# Recognition of a bacterial enamine/imine deaminase by a minibinder

The starting design was a 90-residue helical minibinder set against a bacterial enamine/imine deaminase. All structures and all changes in binding described here were predicted by computer, and none was measured.

Target sequence: MSNRQHATSGSPFEGQFGFCRAIRTGKRIIVAGTGPIEPDGSTTPGDAAAQAARCCDLIIAAIEHLGGSASDVVRTRMLLTDFDDQDAVGAVHARYFGAAKPAATMAGVAWLCRKEWKVEIEAEAILAD

Starting binder sequence: SKRERLNRASFTVILAMSSPDREAGRKAIREALEELRELLGEEVFEEMRRELRSAFERYRRAAEDPGGLEERMAARREAASILREFVEAQ

This is the structural model for those sequences.
Amino acid sequence: MSNRQHATSGSPFEGQFGFCRAIRTGKRIIVAGTGPIEPDGSTTPGDAAAQAARCCDLIIAAIEHLGGSASDVVRTRMLLTDFDDQDAVGAVHARYFGAAKPAATMAGVAWLCRKEWKVEIEAEAILAD
Amino acid sequence: SKRERLNRASFTVILAMSSPDREAGRKAIREALEELRELLGEEVFEEMRRELRSAFERYRRAAEDPGGLEERMAARREAASILREFVEAQ
Repeated sequence: MSNRQHATSGSPFEGQFGFCRAIRTGKRIIVAGTGPIEPDGSTTPGDAAAQAARCCDLIIAAIEHLGGSASDVVRTRMLLTDFDDQDAVGAVHARYFGAAKPAATMAGVAWLCRKEWKVEIEAEAILAD
Repeated sequence: SKRERLNRASFTVILAMSSPDREAGRKAIREALEELRELLGEEVFEEMRRELRSAFERYRRAAEDPGGLEERMAARREAASILREFVEAQ
């Protein structure tokens, strides 16, 4: 119990559905699936690249809050609703995580939690010794 | 609890640094910093604020540069480290 540290954003969904933005246990940080969310709760405007960049930025912010960095990311999963967005999202992933070179999944899904979301990303980090 | 409020306010600062709506981001940071002031007390808060100043300025400068992604991430990471130091000392 006391060896876990949660990052909570104050979103009502975190309380309603019983999850946190990210959790750290030991050297491991696990970040919840992250959609392109603006501070007012609306969806980041723009194409899949703009939305993916927002997802990556939010993920890295959560990791930084818990004591890690983008270079600690070892696993990513990119969930897309449109096959034609894969190159654009992949290029953004390379921009944010190219130095870390995580094990990655990119896959199509039928839908995401908001109809406007073209992408959602989840990530895991392992802090160095 | 006080610990939970400290962690949430510090995370809000980090999230708001990258807000694309600059006015909403500044408002969120101001409110989170006021919460931190209440929780840490004036003396500790002012010490933290002095350490954060450089990181905030570096972030702002890097955010204006299209090629500044790496530098702004480094600046935000530094701000997060400072916040953790002061929050964990409680």

The binder's first and fourth helices lay against a helical stretch of the target. From the first, F11 nestled among the target's A7, T8, S9, R21, A62 and H65, while I14 rested on the target's A61. In the following loop, the binder's S18 hydrogen-bonded to the target's D57, and P20 lay against the target's E38.

The fourth helix brought a row of arginines. R72 formed a salt bridge with the target's D57 and a hydrogen bond with its Y96, R76 paired with both D57 and E64, R77 lay along E64 and S69, and R84 reached the backbone of E64. On the same helix, L69 covered the target's R95 and Y96, M73 met its I60, and A80 sat against its E64.

Each mutant carried one or two swaps in the binder and was compared with the best design so far.

## 1. I14→L and R53→K

The swaps I14→L and R53→K together gave a predicted gain. Position 14, in the first helix, traded its contact with the target's A61 for one with H65. Position 53, in the third helix, made no lasting contact as either arginine or lysine.

Nearby, the binder's L15 gained a backbone hydrogen bond to the target's R54 and packed against L58. The binder's S18 now rested on D57 without hydrogen-bonding to it, M73 left I60, and R76 lost a hydrogen bond to the D57 backbone. Leucine branches farther from the backbone than isoleucine and may have let the helix settle differently, but neither swap was tested alone. Both were carried forward in the new best design so far.

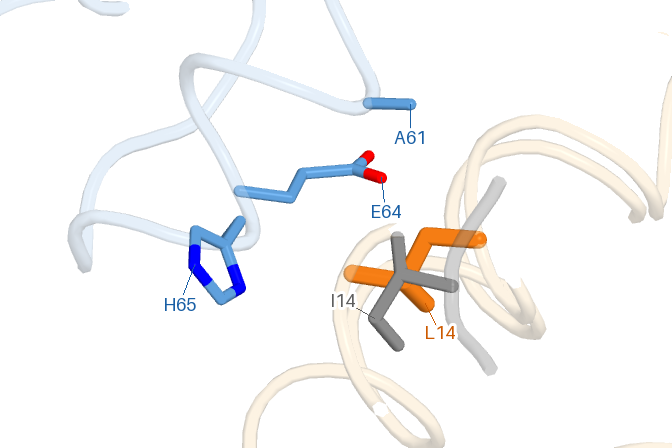
The I14→L swap beside the target's A61, E64 and H65, with the old side chain in gray, the new one in orange and target residues in blue. In every panel, a dashed line is a polar contact in that particular model; the text counts only contacts that most of the models share.

## 2. A80→N

Swapping A80→N brought a large predicted loss. The alanine, in the fourth helix, had packed against the target's E64, and the asparagine hydrogen-bonded to that residue's backbone. Although the binder added contacts elsewhere, its R76 lost the salt bridge to D57, L14 left H65 and M73 left Y96. The larger side chain probably shifted a closely fitted helix, costing more than the new bond was worth. Alanine was retained.

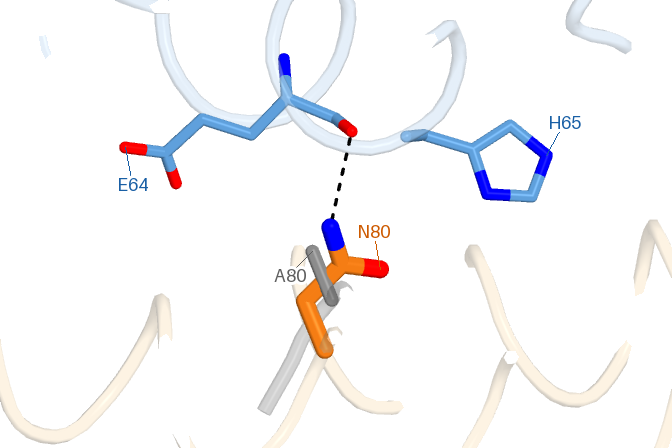
The A80→N swap near the target's E64 and H65.

## 3. R72→F and R77→W

A mutant combining R72→F and R77→W suffered a large predicted loss. Phenylalanine at 72 only grazed the target's D57, giving up the arginine's salt bridge there and its hydrogen bond to Y96. Tryptophan at 77 lay on the target's E64 and S69, as arginine had, and the binder's M73 lost contact with Y96. A phenyl ring offers a carboxylate neither a positive charge nor a conventional hydrogen bond, so position 72 was the likelier cause, though the swaps were not separated. Neither was kept.

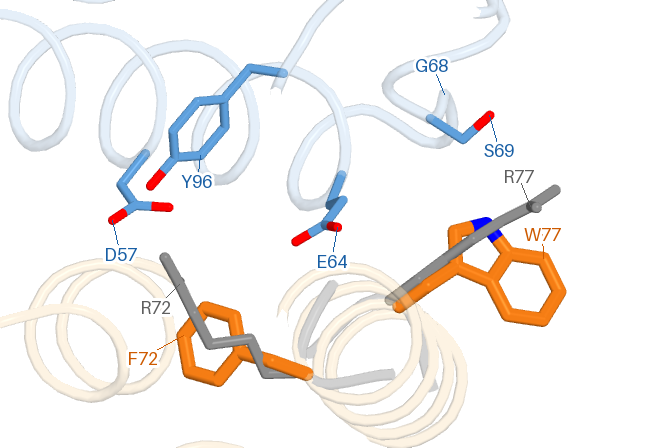
The R72→F and R77→W swaps with the target's D57, E64, G68, S69 and Y96.

## 4. R8→E and A80→F

With R8→E and A80→F, the result was a large predicted loss. In the first helix, R8 had only brushed the target's T8, S9 and G10, whereas glutamate hydrogen-bonded to the G10 backbone. Phenylalanine at 80 touched the target's H65 as well as E64, but the binder's R76 lost both its packing on E64 and its salt bridge to D57. That bridge had also broken with asparagine at 80, which suggested crowding again, although the glutamate may have contributed. The pair was discarded.

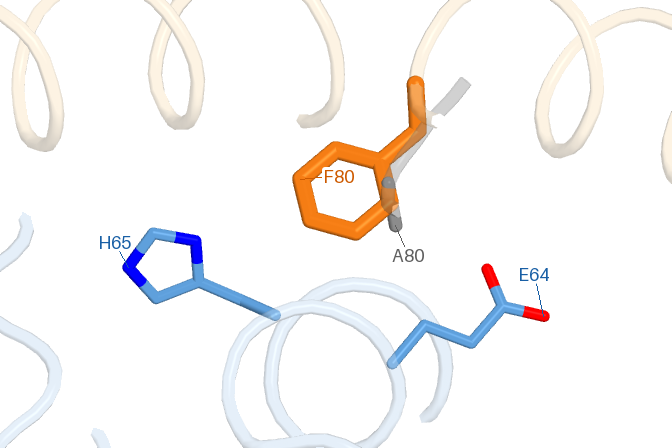
The A80→F swap beside the target's E64 and H65.

## 5. R8→Q

The single swap R8→Q left predicted binding essentially unchanged. Glutamine packed against the target's S9, where arginine had made only glancing contact. The positive charge therefore seemed dispensable at this edge of the interface, and the extra packing brought no evident benefit. The best design so far kept R8.

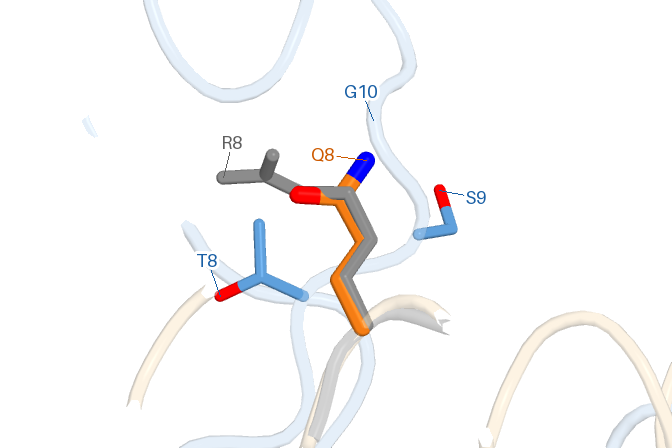
The R8→Q swap near the target's T8, S9 and G10.

## 6. L15→E and L69→G

A large predicted loss followed the swaps L15→E and L69→G. Glutamate at 15 preserved the backbone hydrogen bond to the target's R54 and the packing on L58. Glycine at 69, having no side chain, abandoned the target's R95 and Y96, and the binder's neighboring R72 and M73 also lost their hold on Y96. Glycine tends to loosen a helix as well, so the damage plausibly began at 69, but this mutant alone could not establish that. It was set aside.

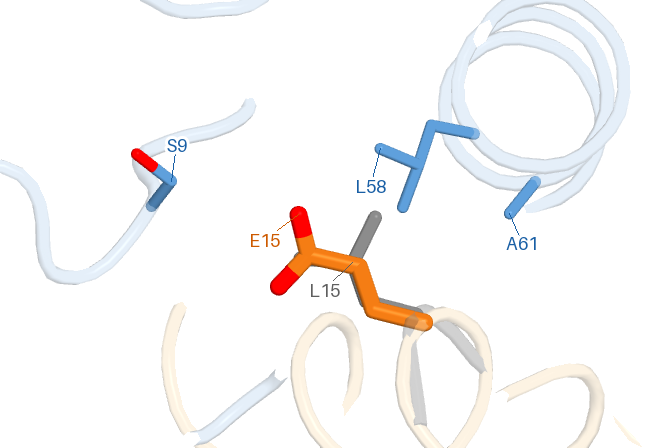
The L15→E swap with the target's S9, L58 and A61.

## 7. P20→H and R72→D

Pairing P20→H with R72→D produced a predicted loss. In the loop, proline had packed on the target's E38, while histidine made a backbone hydrogen bond to it and reached T44 and P45. Other contacts in the area disappeared, including hydrogen bonds from the binder's S18 to R54 and from S19 to E38. At position 72, aspartate put a negative charge close to the target's D57 in place of a salt bridge. Repulsion was a reasonable explanation, though the rearranged loop may have shared the blame. Both swaps were dropped.

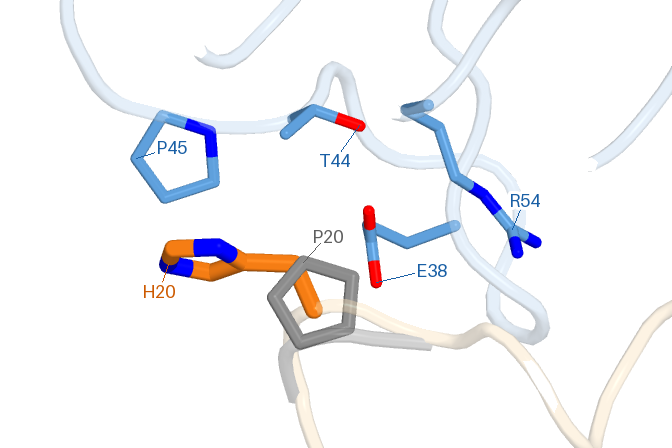
The P20→H swap among the target's E38, T44, P45 and R54.

## 8. L15→E

On its own, L15→E made no appreciable difference to predicted binding. The backbone hydrogen bond to the target's R54 did not require leucine, and glutamate still packed on L58, presumably through its methylene groups. This pointed to L69→G as the main source of the loss in mutant 6. Leucine stayed at 15.

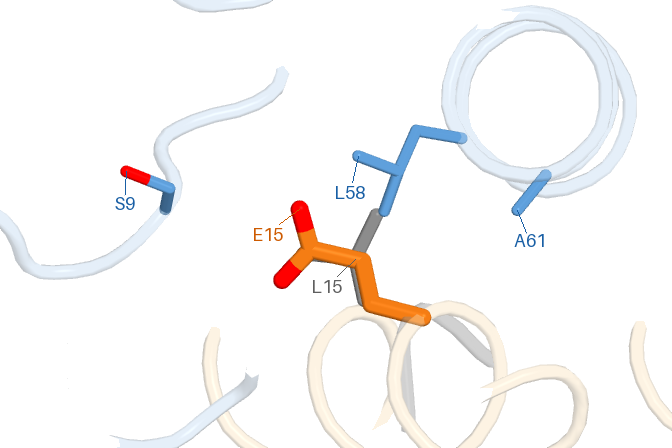
The lone L15→E swap beside the target's S9, L58 and A61.

## 9. N7→T

Predicted binding held about level after N7→T. Both asparagine and threonine, early in the first helix, merely skimmed the target's H65. The binder's M73 lost its contact with Y96 at no evident cost. Position 7 appeared too peripheral for an exchange of small polar side chains to matter, and the swap was not adopted.

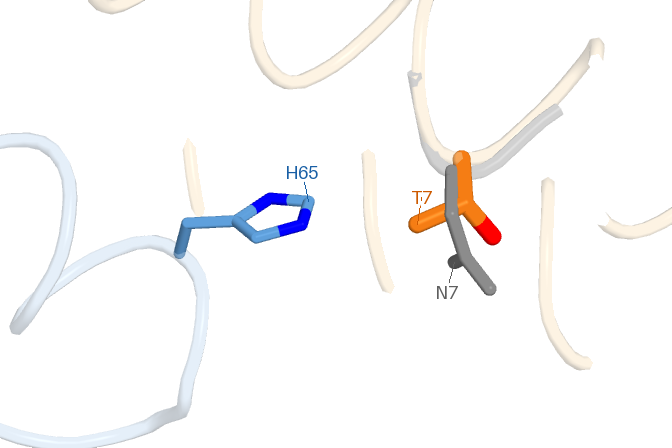
The N7→T swap near the target's H65.

## 10. L69→I

The L69→I mutant showed neither a predicted gain nor a predicted loss. Isoleucine covered the target's R95 and Y96 as leucine had, while the binder's M73 moved from Y96 to I60 and A70. Set beside the glycine result, this suggested that the site needed hydrophobic bulk but accepted either branching pattern. L69 remained.

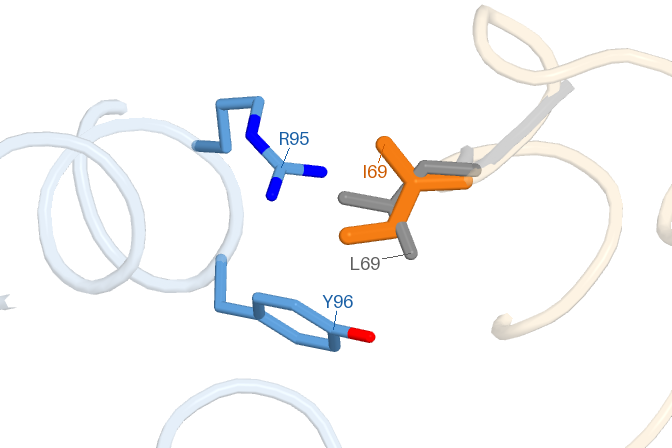
The L69→I swap against the target's R95 and Y96.

## 11. L15→Q and E88→Q

Introducing L15→Q and E88→Q led to a predicted loss. Glutamine at 15 kept the contacts with the target's R54 and L58. Near the end of the fourth helix, E88 had faintly touched the target's Q5, and its replacement made no lasting contact. The binder's F11 slipped off S9, while R76 regained its bond to the D57 backbone. These small changes did not clearly explain the loss, and neither swap was retained.

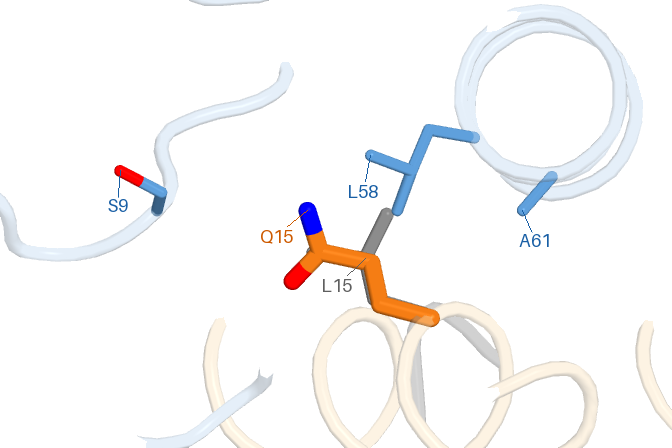
The L15→Q swap with the target's S9, L58 and A61.

## 12. N7→Q and F11→W

The combination of N7→Q and F11→W caused a large predicted loss. The binder could no longer be placed reliably on the target, so no new contacts could be assigned. N7 had scarcely reached the target's H65, whereas F11 had filled the pocket lined by A7, T8, S9, R21, A62 and H65. Tryptophan may have been too large for that space, although its effect was not isolated. The mutant was rejected.

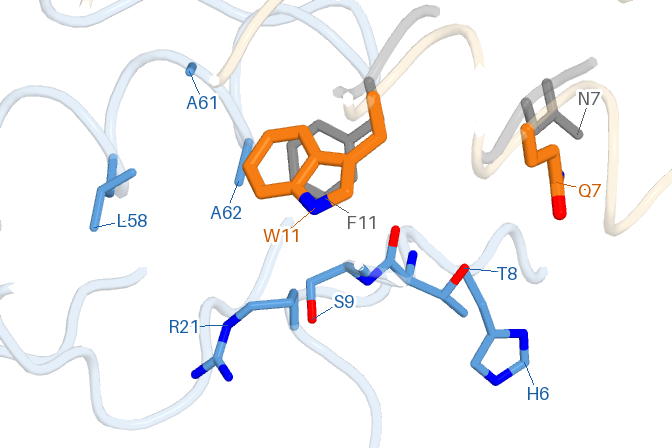
The F11→W and N7→Q swaps with the target's H6, T8, S9, R21, L58, A61 and A62.

## 13. F11→S

Changing only F11→S resulted in a large predicted loss. Again no dependable bound arrangement emerged. A small polar serine could hardly replace the broad nonpolar surface that phenylalanine had presented to the target's pocket around A62 and H65. This single swap marked F11 as a likely anchor, and phenylalanine was kept.

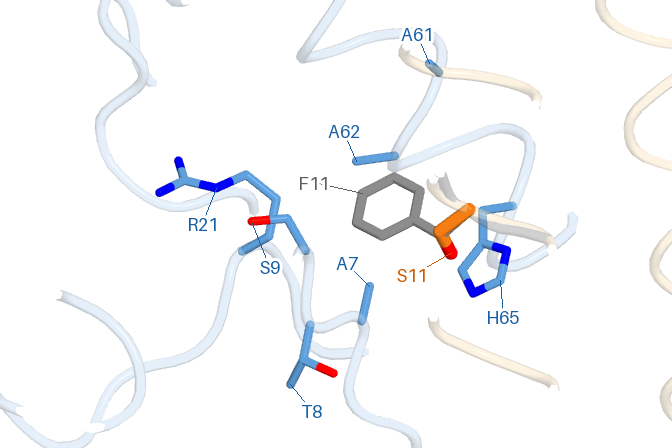
The F11→S swap, laid onto the earlier design's pose, among the target's A7, T8, S9, R21, A61, A62 and H65.

## 14. S19→I and R84→K

For S19→I with R84→K, the outcome was a large predicted loss. In the best design so far, the loop residue S19 hydrogen-bonded to the target's E38 and packed on P39. Isoleucine, lacking a hydroxyl, kept only the packing. The binder's L15 and S18 also lost their bonds to R54, and P20 left E38. In the fourth helix, the shorter lysine at 84 gave up arginine's hydrogen bond to the target's E64 backbone and only brushed H65. Either swap could have been responsible, and neither went forward.

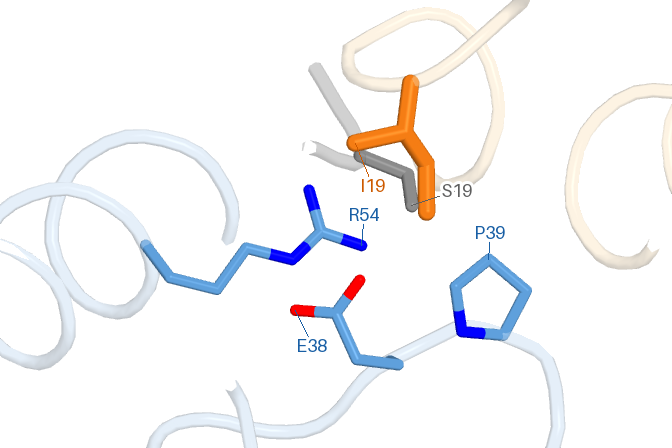
The S19→I swap near the target's E38, P39 and R54.

## 15. A80→L

The swap A80→L incurred a large predicted loss. Leucine packed on the target's E64 just as alanine had, but the effects spread. The binder's F11 left S9, L14 left H65 and S18 left D57, while its loop formed new contacts with R54 and E38. Polar, aromatic and aliphatic replacements at 80 had now all accompanied large predicted losses, making size the likeliest common problem. Alanine stayed.

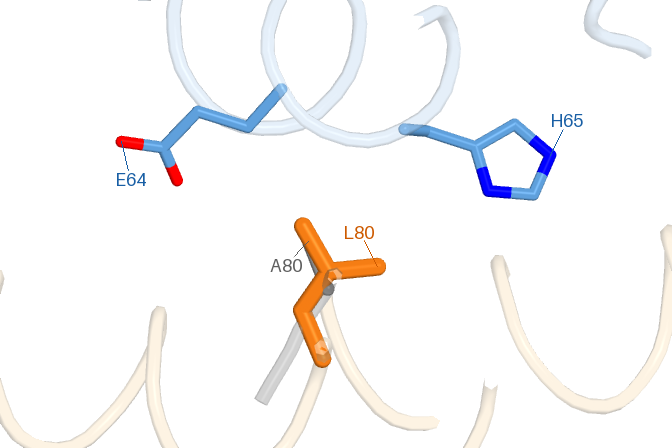
The A80→L swap beside the target's E64 and H65.

## 16. A24→L

Making the swap A24→L yielded a predicted gain. Alanine, in the second helix, had hardly reached the target's P39, whereas leucine packed across the loop formed by E38, P39 and D40. The longer side chain apparently filled open space, meeting the proline ring and the nonpolar parts of its acidic neighbors without displacing other contacts. The swap was carried forward.

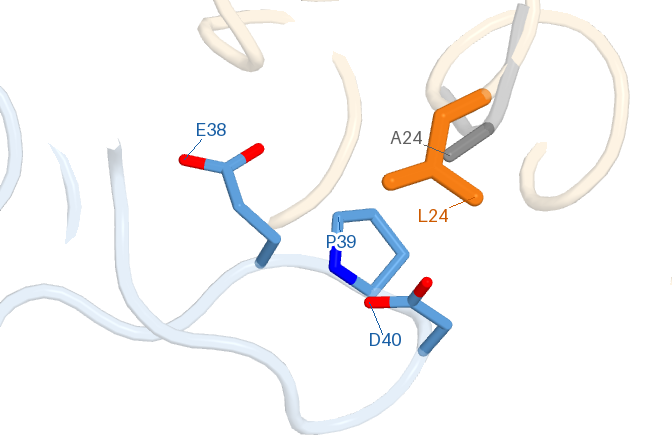
The A24→L swap against the target's E38, P39 and D40.

## The resulting design

Mutant 16 was the best design overall. It carried I14→L, A24→L and R53→K, had a confidently modelled interface, and showed a large predicted gain over the start.

Final binder sequence: SKRERLNRASFTVLLAMSSPDRELGRKAIREALEELRELLGEEVFEEMRRELKSAFERYRRAAEDPGGLEERMAARREAASILREFVEAQ

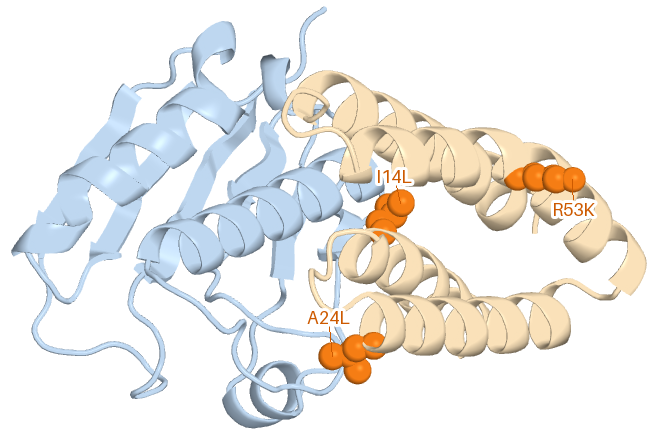
The whole final complex, with the target in pale blue, the binder in pale orange and the side chains that differ from the start as orange spheres.

## What the target wants from a binder

The predictions favor phenylalanine at binder position 11, filling the pocket by the target's A62 and H65, and a branched hydrophobic residue at 69, covering R95 and Y96. They favor leucine at 24 against the target's loop around P39. Leucine at 14 also belongs to the preferred design, though its benefit was seen only alongside K53.

The target's acidic D57 and E64 appear to suit the binder's R72 and R76, with R84 bonding to the E64 backbone and S19 to E38. Support for these is less direct, since R76 was never swapped and the others were changed only in pairs. Binder positions 7, 8 and 15 each tolerated a polar substitution.

The predictions argue against anything larger than alanine at binder position 80, serine or tryptophan at 11, glycine at 69, and an aromatic or acidic residue at 72. They favor added bulk where a gap remains, as at 24, and a small side chain where the binder already lies close to the target.